Researcher: The target is an SRPBCC family protein from Nocardia.

Target sequence: MMATTGSVEREGQLAVPRDFAFSYVADYRNIPKWMYGVSSIEPYGDKTYGEGALFDTSFTGGVTAITFRLATIDWQDGQLIALKSVRGPDVSARFEFERHDEDKTLFRVGIGYPMLGGLAGRALRKVNDMLVGQAVRHVETNLRREVEAAFVAERRT

Starting binder: MSKKKKKRKKKLLEKATKVLEKLIKSGEVSKEDGREVVEIVKEYLDDPDIDDEDFDKMEKALKKALKEDPSSFFADLQKLLKELEKKKKKKK

Folding the sequences together gives this model.
Amino acid sequence: MMATTGSVEREGQLAVPRDFAFSYVADYRNIPKWMYGVSSIEPYGDKTYGEGALFDTSFTGGVTAITFRLATIDWQDGQLIALKSVRGPDVSARFEFERHDEDKTLFRVGIGYPMLGGLAGRALRKVNDMLVGQAVRHVETNLRREVEAAFVAERRT
Amino acid sequence: MSKKKKKRKKKLLEKATKVLEKLIKSGEVSKEDGREVVEIVKEYLDDPDIDDEDFDKMEKALKKALKEDPSSFFADLQKLLKELEKKKKKKK
């Protein structure tokens, strides 16, 4: 049985305190502002954060719109949010936050995605990995822009 | 392979190399990945199941990448590779 999951990871520095970055990402209402391709995300059920929270998500960054349900499978306050699909395509996301200093955060994002299955050739699998890598770079860049702007705006209040 | 087709392949591979060199220079693609993608383009152009329309699509994709945005090439290449896989499945 071949492994059918690929992964891409990226890290970058955010010019905000760790807890601010974590809270920004933890708030599902911010997700469409920075998560490339996600057009909507809504809680399924009562829980909106923490382990066990479920979200119905629409992704429109590809040729056709895709819907799936994500479950928060790991949550460590200020440090880690991990999600995995429980309905729809087999995807996963992992967000890590490490204090670089008082005003800077090292952010890591990992995206797990279904590789084109065992009949897909080497070439198509490689090109698909390149596409996912491009999307993750957009995610990191967009998050930096959005979270830093939000931090500046909050300090003015 | 005809002399004309061989010359066209060479020109398209030169364009592909330029696209990937731009992506490598900008830090978007590693040198190793860039070489692998160019080899993937070569293997595509050498495949007996592609036709003149497929050559035209590859040329259009490479021209777009050079003129507008080199990173657009991966989505176009993915589409071409998917189409080729469909052709091969129909033969089997």
């Amino acid at each position: 049985m071949m492994a059918t999951t690929g992964s891409v990871e990226r890290e970058g520095q955010l010019a905000v305190p760790r807890d601010f970055a974590f809270s920004y990402v933890a708030d599902y209402r911010n997700i469409p502002k920075w998560m490339y391709g996600v057009s909507s995300i809504e809680p399924y059920g009562d829980k909106t954060y923490g382990e066990g929270a479920l979200f119905d998500t629409s992704f429109t960054g590809g040729v056709t719109a895709i819907t799936f349900r994500l479950a928060t499978i790991d949550w460590q306050d200020g440090q880690l949010i991990a999600l995995k699909s429980v309905r729809g395509p087999d995807v996963s996301a992992r967000f890590e936050f490490e204090r670089h200093d008082e005003d800077k955060t090292l952010f890591r994002v990992g995206i797990g995605y279904p590789m084109l299955g065992g009949l897909a050739g080497r070439a198509l699998r490689k090109v698909n990995d390149m596409l996912v890598g491009q999307a993750v770079r957009h995610v990191e860049t967009n998050l930096r822009r959005e979270v830093e702007a939000a931090f500046v705006a909050e300090r003015r209040t | 392979m005809s002399k004309k087709k061989k010359k066209r392949k060479k020109k398209l591979l030169e364009k592909a190399t330029k696209v990937l060199e731009k992506l490598i220079k900008s830090g978007e693609v590693s040198k190793e990945d860039g070489r692998e993608v160019v080899e993937i383009v070569k293997e595509y152009l050498d495949d007996p199941d592609i036709d003149d329309e497929d050559f035209d699509k590859m040329e259009k994709a490479l021209k777009k990448a050079l003129k507008e945005d080199p990173s657009s090439f991966f989505a176009d290449l993915q589409k071409l590779l998917k189409e080729l896989e469909k052709k091969k499945k129909k033969k089997k």

Modeller: Every structure and every effect on binding here is a computational prediction, not a measurement.

Researcher: Would L81I be expected to raise or lower binding?

Modeller: Lower it, most likely. L81, on the binder's fourth helix, rests against target A123, L124 and V127, whereas isoleucine reaches only L124. Binder E85 also loses its hydrogen bond to the target's G121 backbone. Branching nearer the backbone may suit this patch poorly.

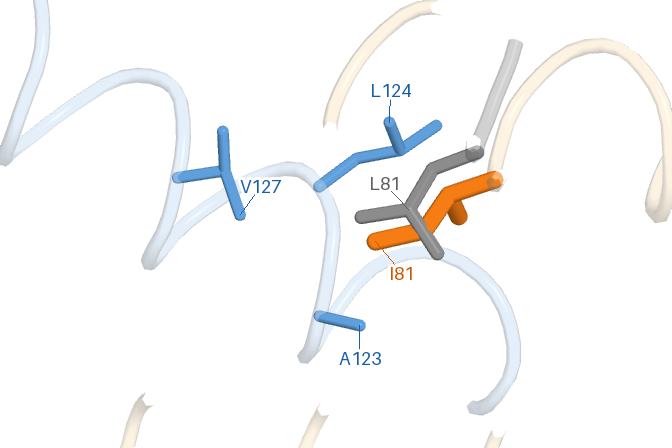
L81I beside target A123, L124 and V127, with the old side chain gray, the new one orange and target residues blue. Each close-up shows one of several predicted models, with close polar atoms joined by dashes; only those that persist from model to model count as bonds in the text.

Researcher: Say we put I40L into the binder. Gain, loss or no real change?

Modeller: A large predicted loss. Isoleucine, on the second helix, lies against target A123 and K126. With leucine, no reliable bound arrangement emerges, so contacts cannot explain the result.

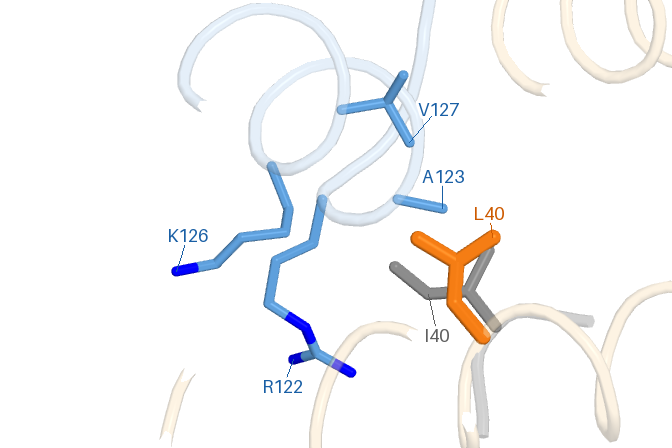
I40L with target R122, A123, K126 and V127.

Researcher: Does K64Y/K79F make a better binder?

Modeller: Yes, in the prediction. Neither lysine held a consistent target contact. Now Y64, on the third helix, meets target G62 and V63, while F79, on the fourth, meets target T64 and I66. Both rings plausibly bury additional surface, though their contributions cannot be separated here. This becomes the working design.

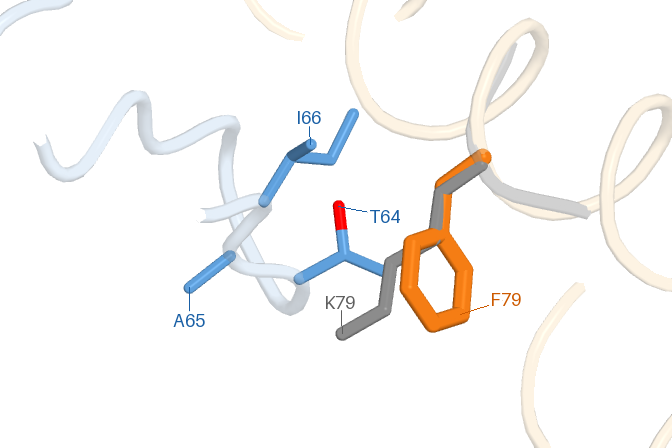
K79F near target T64, A65 and I66, with the old binder overlaid on the new pose.

Researcher: Does the I40E variant lose or gain affinity relative to the working design?

Modeller: It loses a great deal of predicted affinity. Glutamate keeps target A123 but gives up K126, despite their opposite charges, and binder V29 loses target M130. Since leucine also fared badly, the site probably depends on isoleucine's shape as well as its nonpolar character.

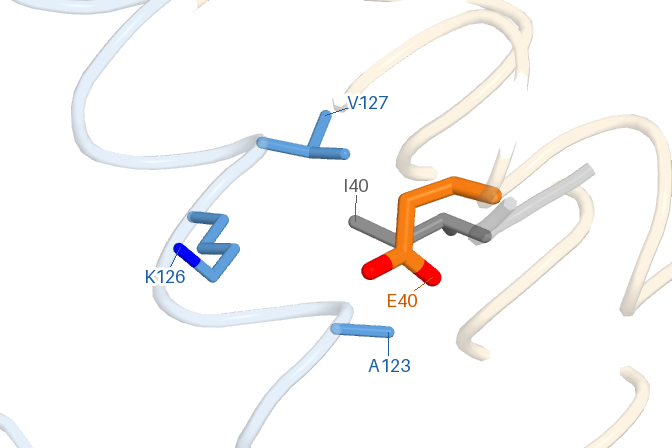
I40E with target A123, K126 and V127.

Researcher: What is the net effect of S71H/L81F?

Modeller: A net loss in modelled binding. The backbone hydrogen bonds at binder S71 involve target Y36 and Q134. Histidine keeps only the first, instead leaning against Q134 and H138. Phenylalanine at 81 misses target V127. Either substitution could be responsible.

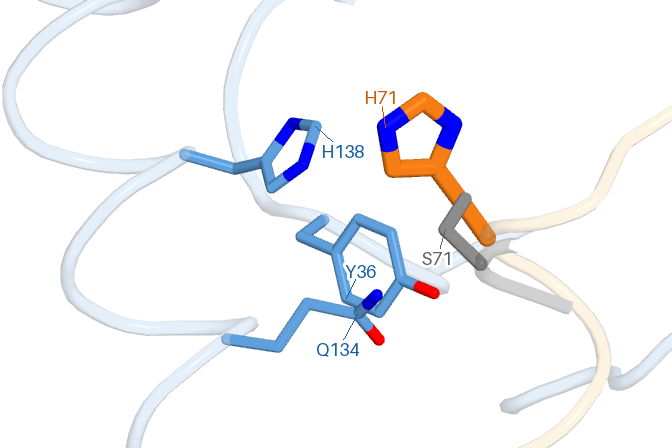
S71H with target Y36, Q134 and H138.

Researcher: How does Y64Q look for binding?

Modeller: Very poor in the prediction. Glutamine retains target V63 but loses G62, and binder D76 loses its contact with target G61 and its hydrogen bond to the G62 backbone. The tyrosine ring may steady this glycine-rich loop in a way a flexible amide cannot.

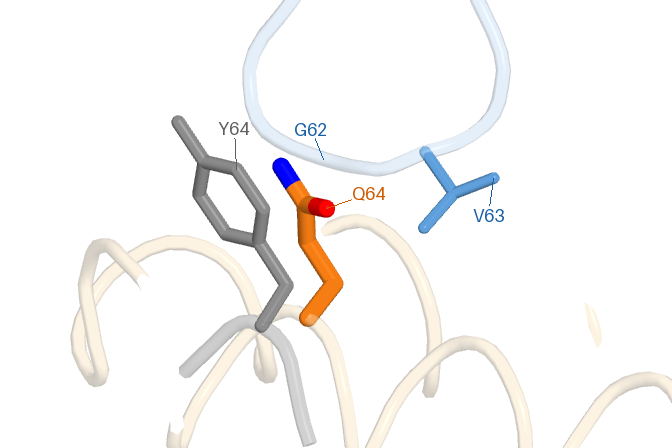
Y64Q with target G62 and V63.

Researcher: Would F79L/E85Y be expected to raise or lower binding?

Modeller: Lower it, most likely. Leucine keeps target T64 but no longer reaches I66. Tyrosine meets target A120, where glutamate only grazed L116 and L124. Binder D76 also loses packing against target G61 and T64. Reduced coverage there may outweigh the new contact, but neither substitution is isolated.

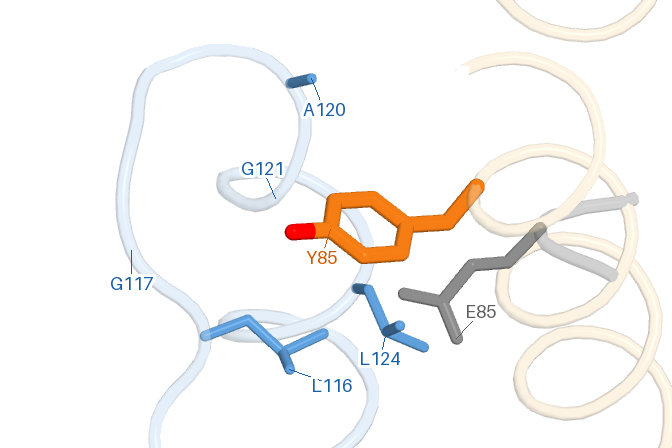
E85Y with target L116, G117, A120, G121 and L124.

Researcher: Say we introduce E28D/F74A. Gain, loss or no real change?

Modeller: A large computed loss. E28, in a binder loop, forms a salt bridge and backbone hydrogen bond with target R137, plus a hydrogen bond with H138. The shorter aspartate merely touches Q134. On the fourth helix, F74 covers target M130, L131 and Q134, while alanine keeps only L131. Polar and nonpolar contacts disappear together, so the blame cannot be divided.

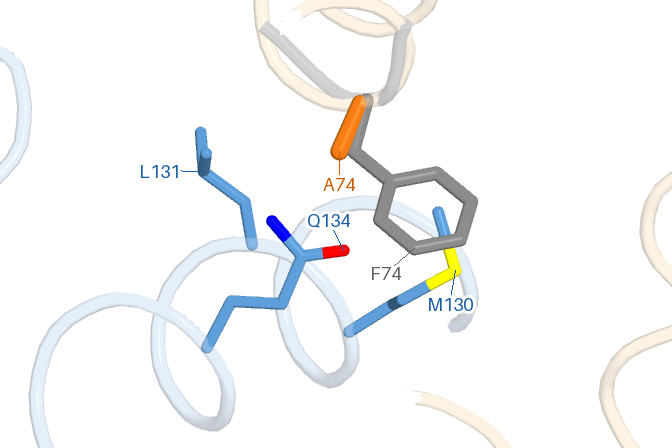
F74A with target M130, L131 and Q134.

Researcher: Does F74L make a better binder?

Modeller: Yes, it is predicted to. Leucine gives up target Q134 but keeps M130 and L131. Elsewhere, binder E85 gains target A120 and binder D33 loses packing on target K126. A medium-sized aliphatic side chain may fit the nonpolar pair more comfortably than a ring. F74L joins the working design.

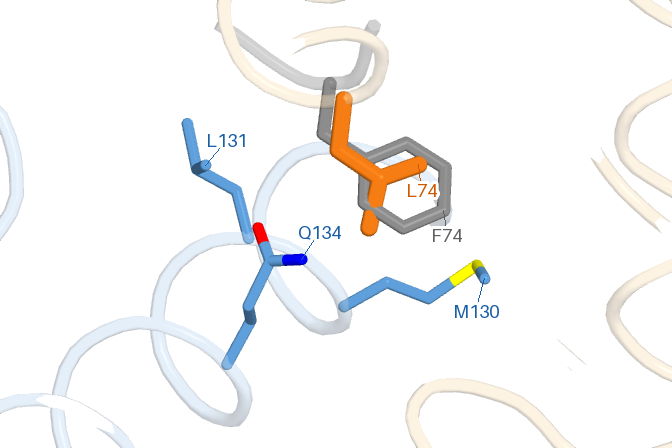
F74L with target M130, L131 and Q134.

Researcher: Does K57Y/D76S lose or gain affinity?

Modeller: It loses heavily in predicted affinity. Binder D76 nestles against target G61 through T64, hydrogen bonding to the backbone of G62, V63 and T64 and to the T64 side chain. Serine only brushes V63. On the third helix, K57 hardly touched the target, and tyrosine finds no lasting partner. The lost network is the likelier cause, since a carboxylate is well suited to gathering backbone NH groups, though both substitutions came together.

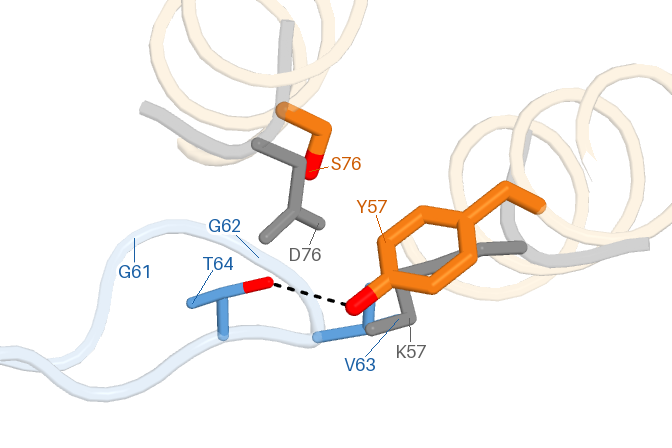
K57Y/D76S with target G61, G62, V63 and T64.

Researcher: What is the net effect of L81M?

Modeller: Essentially none is predicted. Methionine touches target A123, L124 and V127 just as leucine does, presumably because it is flexible and nonpolar, although binder E85 loses target A120. The working design keeps leucine.

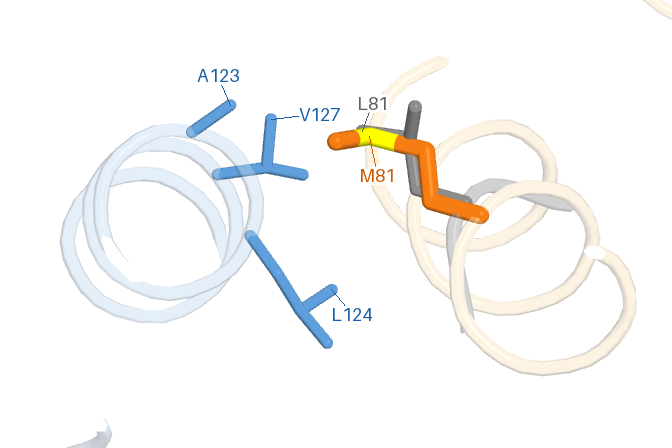
L81M with target A123, L124 and V127.

Researcher: How does Y64H/L81F look?

Modeller: Poor, as modelled binding deteriorates. Histidine preserves tyrosine's contacts with target G62 and V63. Phenylalanine again misses target V127, and binder Q78 loses target L124. That suggests an awkward fit at 81, but histidine may contribute too.

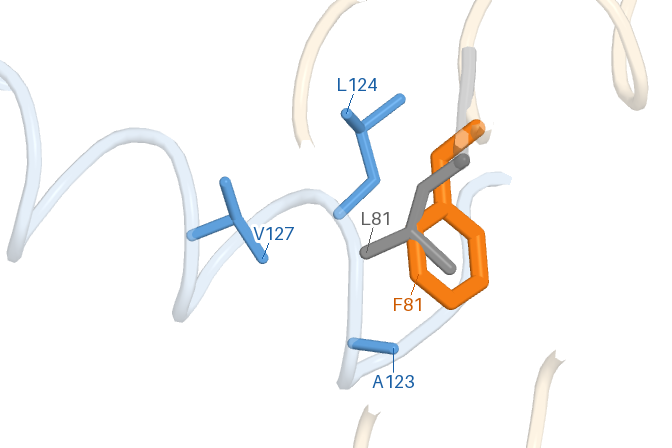
L81F with target A123, L124 and V127.

Researcher: Would L77F/L81T be expected to raise or lower binding?

Modeller: Lower it sharply, most likely. Phenylalanine at 77, on the fourth helix, touches target V127 as leucine did. Threonine at 81 keeps only L124, and the backbone hydrogen bond between binder S71 and target Q134 disappears. The small, polar threonine probably underfills the patch, though the added ring could also disturb packing.

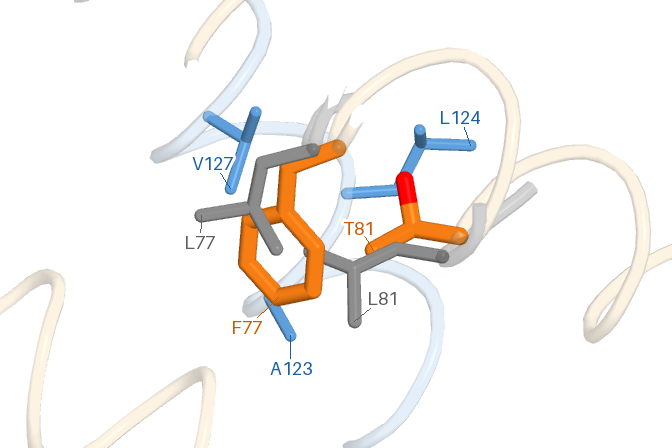
L77F/L81T with target A123, L124 and V127.

Researcher: Say we make S71N. Gain, loss or no real change?

Modeller: A predicted gain. Asparagine preserves the backbone hydrogen bonds with target Y36 and Q134, and farther away, binder E36 and E43 gain salt bridges to target R122. The local contacts don't explain the improvement, but the binder may sit slightly differently. S71N enters the working design.

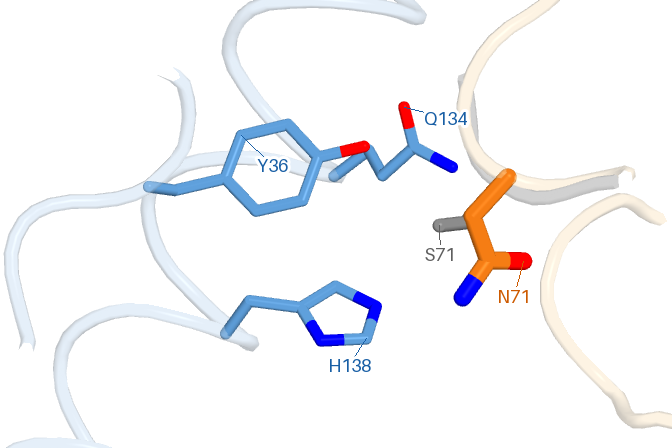
S71N with target Y36, Q134 and H138.

Researcher: Does E85R make a better binder?

Modeller: No, a much worse one by prediction. In the working design, glutamate touches target A120 and L124 and hydrogen bonds to the G121 backbone. Arginine only skims G117, G118 and L124. The binder shifts, and its E28 and N71 lose hydrogen bonds with target Q134. Arginine cannot accept a backbone NH hydrogen bond as glutamate can, and its charge may be unwelcome near this basic target helix.

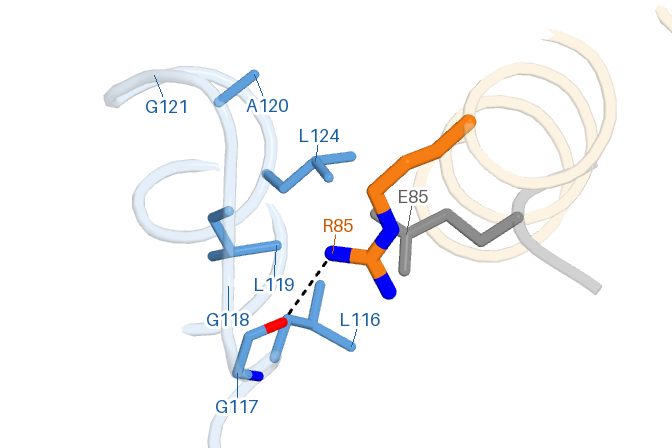
E85R with target L116 through G121 and L124.

Researcher: Which design comes out best overall, and what does this target want?

Modeller: The best carries K64Y/S71N/F74L/K79F. It is predicted to bind far better than the start, with a confidently modelled interface.

Final binder: MSKKKKKRKKKLLEKATKVLEKLIKSGEVSKEDGREVVEIVKEYLDDPDIDDEDFDKMEKALKYALKEDPNSFLADLQFLLKELEKKKKKKK

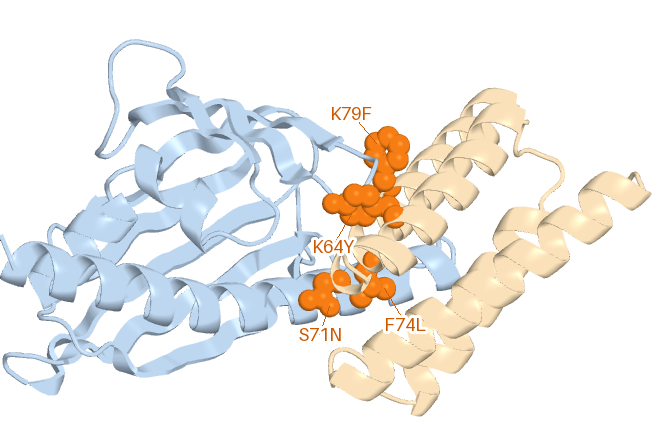
The final complex, with the target pale blue, the binder pale orange and side chains that differ from the start as orange spheres.

The predictions favor closely fitted nonpolar side chains along the target helix from A123 to L131. That means isoleucine at binder position 40, leucine at 74 and 77, and leucine or methionine at 81, where every variant that lost target V127 fared worse.

Against target G61 to I66, they favor tyrosine at binder 64 and phenylalanine at 79, with D76 bonding to the exposed backbone. Around the edges, they favor asparagine at 71 and acidic binder residues: E28 for target R137 and H138, D33, E36 and E43 for target K126 and R122, and E85 for the target's G121 backbone.

The substitutions to avoid are leucine or glutamate at 40, glutamine at 64, isoleucine at 81 and arginine at 85. Shortening 28, 76 or 79, putting alanine at 74, or placing phenylalanine or threonine at 81 also looks unfavorable, although that evidence comes only from paired substitutions.